The target was a protein from Candidatus Melainabacteria annotated as a ferredoxin, possibly one domain of a longer chain. Its site was a helical surface rich in acidic residues, with a few arginines among them. The binder was a nanobody, numbered here sequentially rather than by an antibody scheme. All structures and outcomes were predicted by computation, and none was checked by experiment.

Target sequence: MPKILNLKQVWRDCIESCSDCHNVCVETAAYSLQQGGELSDAKHIAILYDCIDICQASINSMSRGSELANKICATCGNICEICANHCDMFDDSKVKDCARVCRECAAQCREMAAVSV

Starting nanobody: QVQLQESGGGLVQAGGSLRLSCAASGTLSNLRVMGWYRQAPGKQREWVAGIFRSGSTVYADFVKGRFTISRDNAKNTVFLQMNSLKPEDTAVYYCNRRERGRRESDNPWGKGTQVTVSS

Structure prediction before any mutation:
């Protein structure tokens, strides 16, 4: 019973973490471009877009109950970690919060990948 | 509604250790993630660590293995073990939670617990 409960709860938690990360990355990309300067760096924006895309793919796959969700979430975890590390390079409170959200999402995605059906 | 209270802060010399506690007035298993944050004088509050419903943990980059977040569901308490403390770790430490569909900014912050690391 704990295994079945954990799988269902892990799916719900991971979907919410990816949704949060997706939305925060969209907001952060828009914020960064509005601020300009070092925050408008093309690599910074590109990594945010990659994180946005993989988070959405993960949500779609998990919501369908796809047998491949674990593979997609594993990739999502890797990309979110890269995004978090890059965001941490900036001394900006909103970008630092994005790093937090991305690290949380990466951890949940790794957990989802590890316990998938 | 879960209420959180921080404790365990104090004065410690550099290289020392402290263990912070976050006591909850409700069941921790209902919270997707609980986190520790800190705020140094004149600085923005910053995230330190998180622990998920599953027990998985995540840390800010600056922690670099020095801190460990953990949870005791029987005591409804989340802990932050802080080792190898540095003067820059001096701050008020807060715990908070993230509920489904909410941001941390939607939850009230507690009084926190002061950690002071002397050189």
């Amino acid at each position: 019973m704990p295994k079945i409960l954990n799988l269902k709860q892990v799916w719900r938690d991971c979907i919410e973490s990816c949704s949060d990360c997706h939305n925060v990355c969209v907001e952060t990309a828009a914020y960064s471009l509005q601020q300009g300067g070092e925050l408008s760096d093309a690599k910074h924006i590109a990594i945010l877009y990659d994180c946005i895309d993989i988070c959405q793919a993960s949500i779609n796959s998990m919501s369908r109950g796809s047998e491949l969700a674990n593979k997609i979430c594993a990739t999502c975890g890797n990309i979110c970690e890269i995004c978090a590390n890059h965001c941490d390079m900036f001394d900006d409170s909103k970008v630092k919060d994005c790093a937090r959200v991305c690290r949380e999402c990466a951890a949940q995605c790794r957990e989802m990948a590890a316990v998938s059906v | 509604q879960v209420q959180l209270q921080e404790s365990g802060g104090g004065l410690v010399q550099a290289g020392g250790s402290l263990r912070l506690s976050c006591a909850a007035s409700g069941t921790l298993s209902n919270l997707r993630v609980m986190g520790w944050y800190r705020q140094a004088p004149g600085k923005q509050r910053e995230w330190v660590a998180g622990i998920f419903r599953s027990g998985s943990t995540v840390y800010a980059d600056f922690v670099k293995g020095r801190f460990t977040i953990s949870r005791d569901n029987a005591k409804n308490t989340v802990f932050l073990q802080m080792n190898s403390l540095k003067p820059e770790d001096t701050a008020v430490y807060y715990c908070n939670r993230r509920e489904r569909g909410r941001r941390e900014s939607d939850n009230p912050w507690g009084k926190g617990t002061q950690v002071t690391v002397s050189s």

## Variant 1: position 104

Replacing E with P at position 104, in the binder's CDR3, weakened the modelled interaction. The glutamate had formed a salt bridge with target R100, whereas proline only packed against that residue and D97. The pose also shifted, so both lost charge pairing and a stiffer loop may have mattered. The starting design remained the running best.

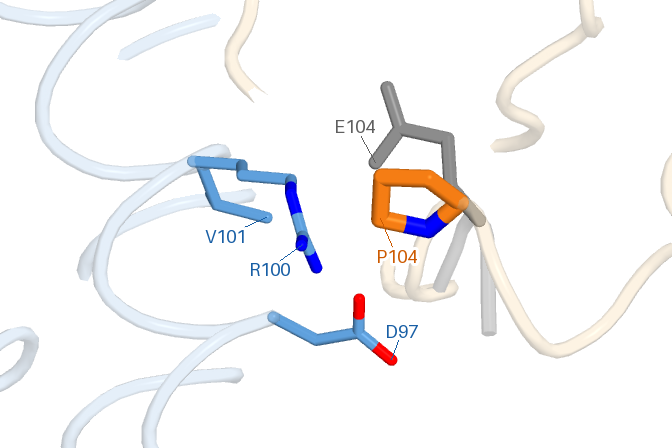
E to P at position 104 near target D97, R100 and V101, with the old side chain gray, the new orange and target residues blue. These views use one predicted model apiece and draw its polar contacts as dashes; the description keeps to bonds found in a majority of the models.

## Variant 2: position 33

With V to T at position 33, in CDR1, the modelled interaction became much weaker. Valine had only grazed target E104, and the variant yielded no reliable pose. So slight a contact did not explain the loss, though a hydroxyl may have disturbed local nonpolar packing.

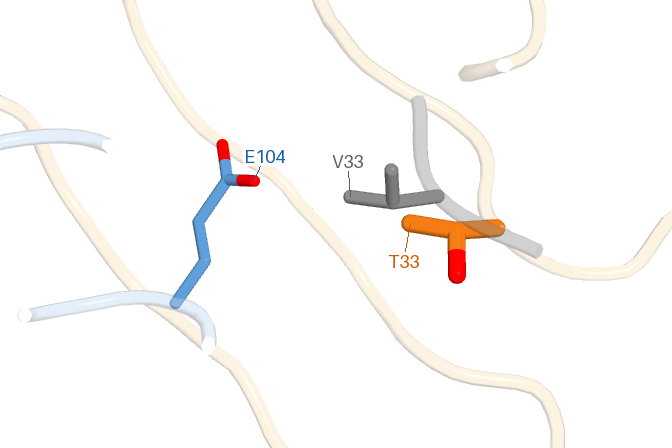
V to T at position 33, beside target E104.

## Variant 3: position 100

R to K at position 100, in CDR3, left the modelled interaction about the same. Lysine preserved the packing on target E16 and dropped a close approach to the like-charged R12, without evident benefit. The arginine stayed.

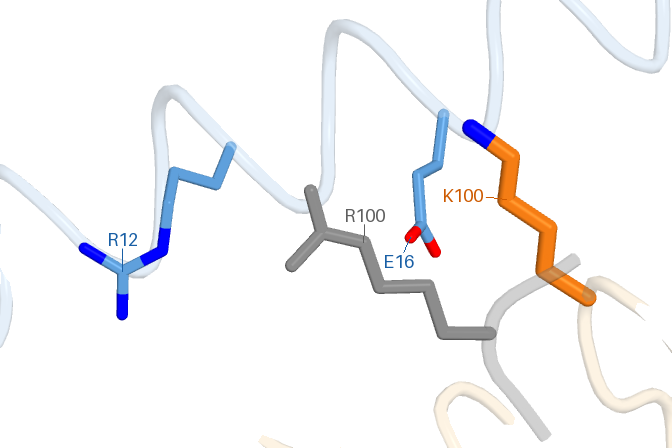
R to K at position 100, with target R12 and E16.

## Variant 4: position 54

The modelled interaction grew stronger with S to G at position 54, in CDR2. Serine's hydrogen bond to target E111 disappeared, while binder R102 gained packing on target D20 and a salt bridge to E27. Glycine's backbone freedom may have let the binder settle more comfortably. This became the running best.

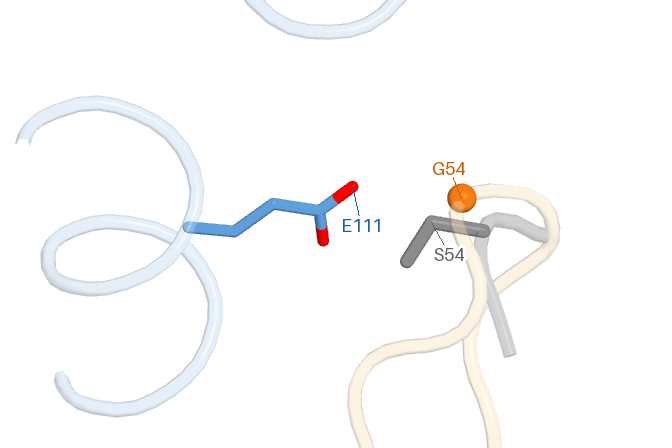
S to G at position 54, beside target E111.

## Variant 5: positions 56 and 98

Combining S to R at position 56 with R to Q at position 98 made the modelled interaction far weaker. In CDR2, R56 turned a hydrogen bond with target E111 into a salt bridge; in CDR3, Q98 did the reverse with target E104. The pose shifted, and binder R102 lost its contacts. Neither replacement could be blamed alone, and both were dropped.

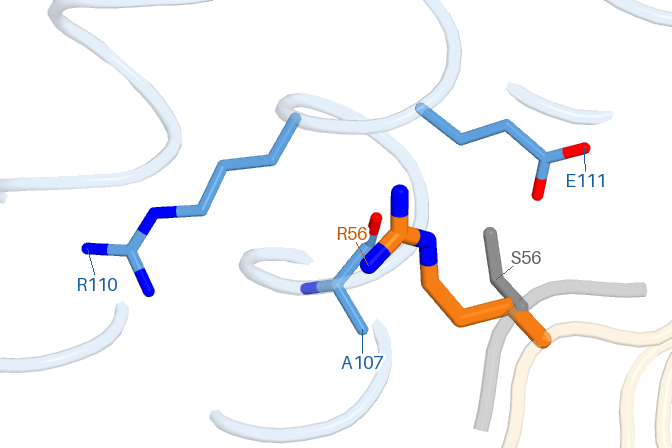
S to R at position 56, with target A107, R110 and E111.

## Variant 6: positions 32 and 98

R to I at position 32, together with R to M at position 98, sharply weakened the modelled interaction. Binder R32, in CDR1, had reached target D13, E16, S17 and D20, while R98 had paired with target E104. No dependable pose emerged, plausibly because nonpolar side chains could not replace salt bridges to this acidic surface.

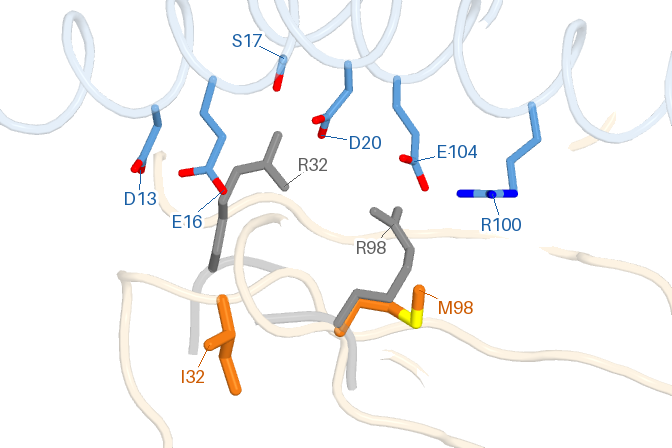
R to I at position 32 and R to M at position 98, laid onto the earlier pose by target D13, E16, S17, D20, R100 and E104.

## Variant 7: position 52

F to L at position 52, in CDR2, made the modelled interaction much stronger. The ring had rested on target E104 and Q108; leucine rested on A107 and Q108. Binder Q44 and the backbone of S56 gained hydrogen bonds to target S93 and E111, respectively, although binder R102 lost its contacts. The smaller, flexible side chain probably fitted the helix better. This became the running best.

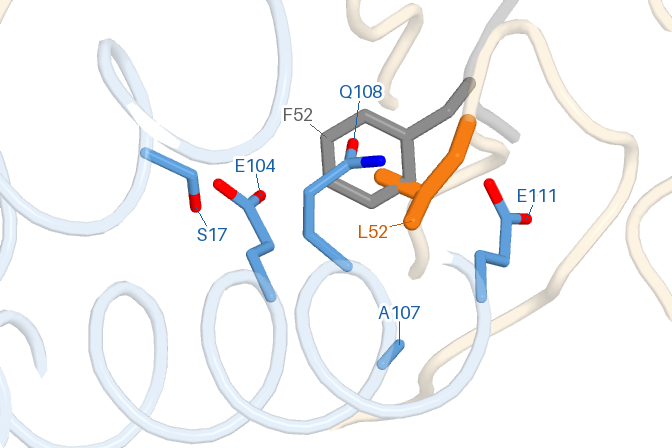
F to L at position 52, with target E104, A107, Q108 and E111.

## Variant 8: position 55

Little changed in the modelled interaction after G to L at position 55. Both residues merely brushed target E111, so the added bulk apparently found nothing to pack against. Glycine was retained.

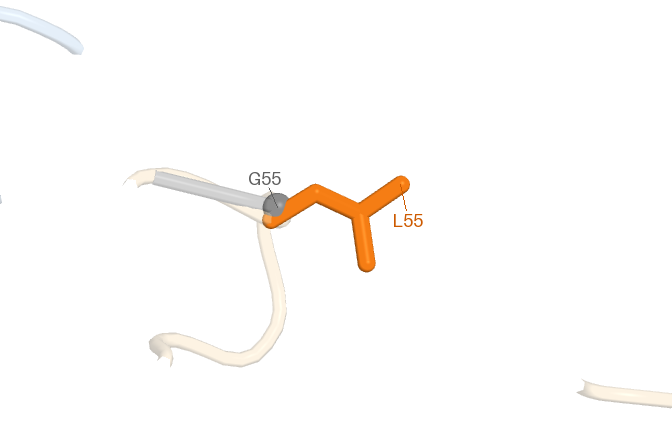
G to L at position 55, with no target residue close enough to draw.

## Variant 9: positions 34 and 102

M to Q at position 34 and R to K at position 102 together left the modelled interaction essentially level. Neither position, in CDR1 and CDR3 respectively, held a steady target contact before or after. Salt bridges gained elsewhere brought no net advantage, and the pair was not kept.

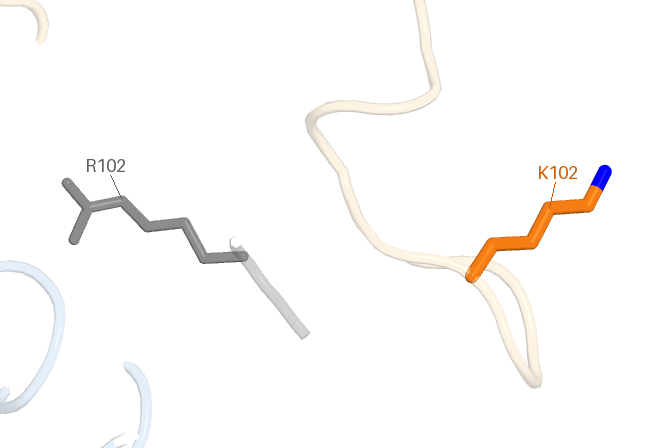
R to K at position 102, with no target residue close enough to draw.

## Variant 10: position 58

A much weaker modelled interaction followed V to D at position 58, in CDR2. Valine had packed on target E104, whereas aspartate scarcely reached target R103, and binder Q44 lost its hydrogen bond. Putting a carboxylate in place of a nonpolar contact beside a glutamate was probably costly.

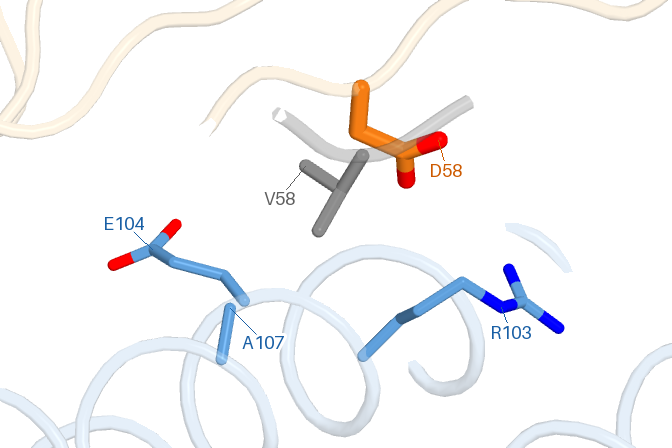
V to D at position 58, with target R103, E104 and A107.

## Variant 11: position 100

With R to I at position 100, the modelled interaction held steady. In the running best this arginine only skimmed target E16 and D20, so isoleucine, which made no lasting contact, apparently gave up little. It was not adopted.

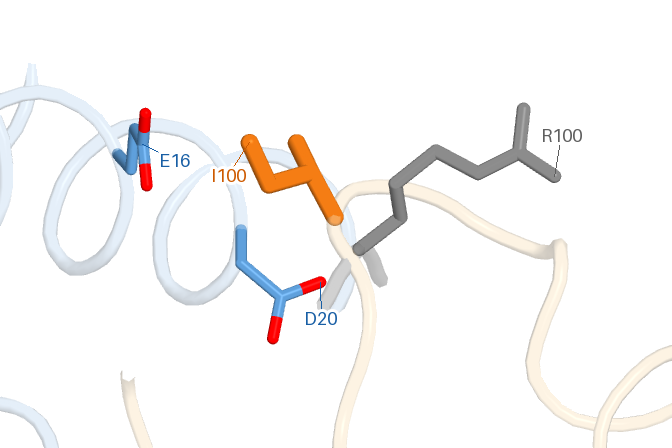
R to I at position 100, near target E16 and D20.

## Variant 12: positions 53 and 102

Pairing R to A at position 53 with R to K at position 102 strengthened the modelled interaction. Binder R53, in CDR2, gave up packing on target Q9 and a salt bridge to D13, and binder R100 took over both. K102 barely met target E16, to which the backbone of binder G101 regained a hydrogen bond. Less crowding among arginines may have helped, but neither replacement was tested alone. Both entered the running best.

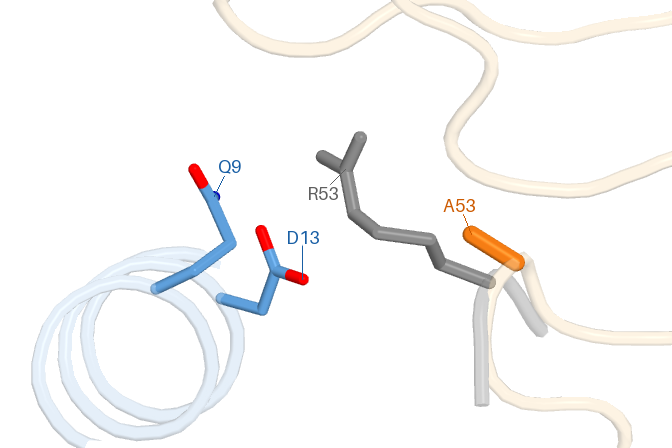
R to A at position 53, with target Q9 and D13.

## Variant 13: positions 55 and 56

The modelled interaction weakened greatly with G to D at position 55 and S to V at position 56. D55 made no stable contact, and V56 packed on target A107 and E111 but lost both of serine's hydrogen bonds to E111. That loss, the added negative charge, or both could have been responsible.

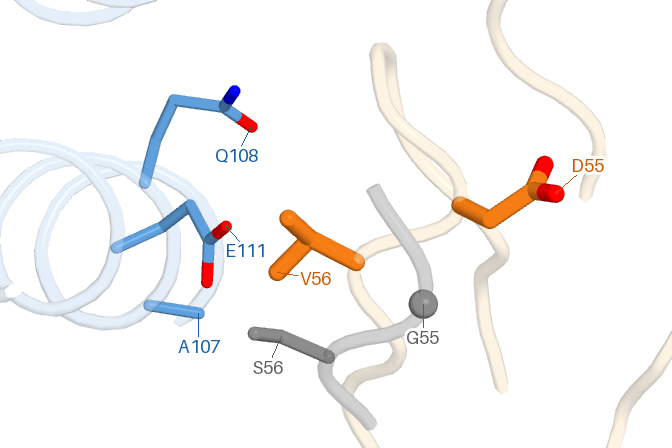
G to D at position 55 and S to V at position 56, with target A107, Q108 and E111.

## Variant 14: position 100

R to W at position 100 made no appreciable difference to the modelled interaction. Tryptophan traded the salt bridge to target D13 for packing across D13, E16, S17 and Q108, while binder R32 and V58 lost contacts. Gains and losses seemingly cancelled, and arginine remained.

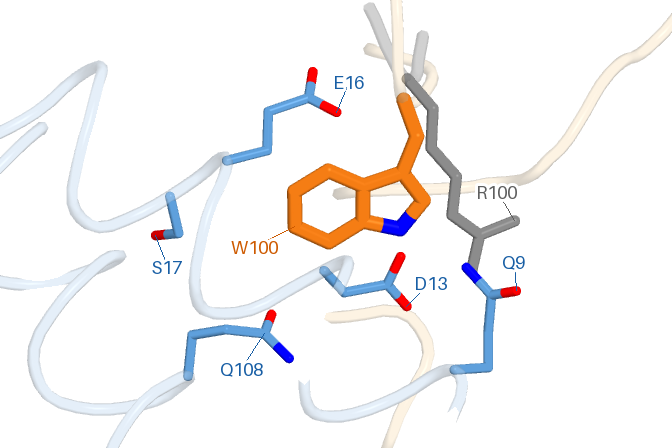
R to W at position 100, with target Q9, D13, E16, S17 and Q108.

## Variant 15: positions 33 and 52

V to H at position 33 with L to V at position 52 left the modelled interaction far weaker. Histidine only grazed target S17 and Q108, the shorter V52 packed on target E104 instead of Q108, and binder R32 lost its salt bridge to D20. Polarity at 33 or reduced reach at 52 may have unsettled the fit.

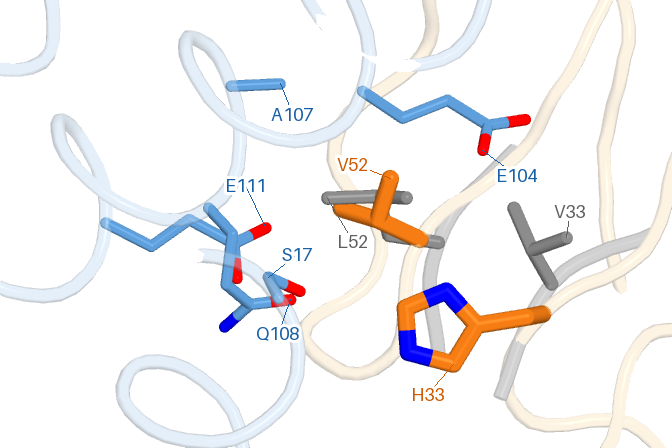
V to H at position 33 and L to V at position 52, with target S17, E104, A107, Q108 and E111.

## Variant 16: positions 33 and 101

After V to L at position 33 and G to E at position 101, the modelled interaction was much as before. Leucine packed on target E104, which valine had hardly touched. Binder E101 kept the hydrogen bond to target E16, a backbone contact that needed no particular side chain. Neither replacement was carried forward.

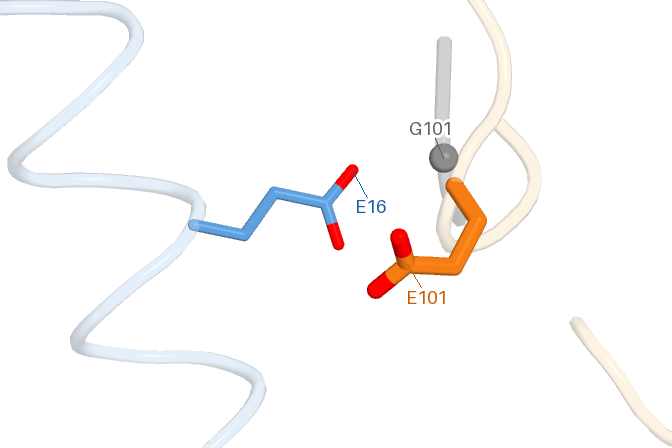
G to E at position 101, beside target E16.

## The final design

The best design overall was variant 12, carrying F to L at position 52, R to A at 53, S to G at 54 and R to K at 102. Its modelled interaction was far stronger than the starting design's, and its interface was confidently predicted.

Final nanobody: QVQLQESGGGLVQAGGSLRLSCAASGTLSNLRVMGWYRQAPGKQREWVAGILAGGSTVYADFVKGRFTISRDNAKNTVFLQMNSLKPEDTAVYYCNRRERGKRESDNPWGKGTQVTVSS

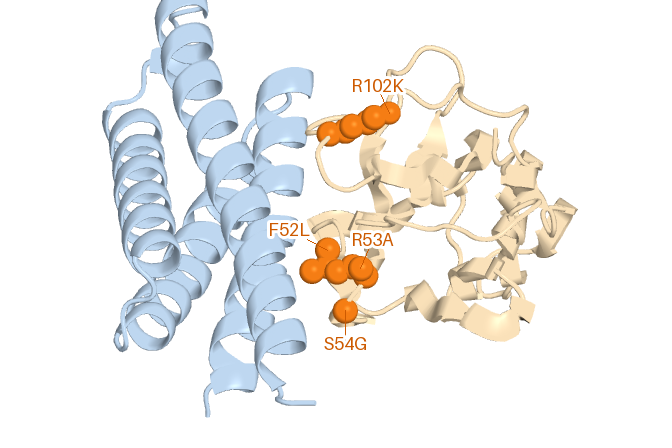
The final complex, with the target pale blue, the binder pale orange and the changed side chains as orange spheres.

## What the target favored

The predictions favored a compact CDR2, with leucine at binder position 52 against target A107 and Q108, glycine at 54, and nonpolar valine at 58 against target R103 and E104. In the framework, binder W47 packed on target R100 and R103, though it was never varied.

Around this packing, binder R32 paired with target E16 and D20, binder R98 with target E104, and binder S56 hydrogen-bonded to target E111. The predictions favored keeping these two positive charges and the small hydroxyl, although each was replaced only alongside another residue. Not every salt bridge mattered: binder R53 was dispensable, and position 100 tolerated lysine, isoleucine and tryptophan.

On the binder, the predictions argued against polar residues at 33, aspartate at 58, proline at 104, and removing the arginines at 32 and 98 together.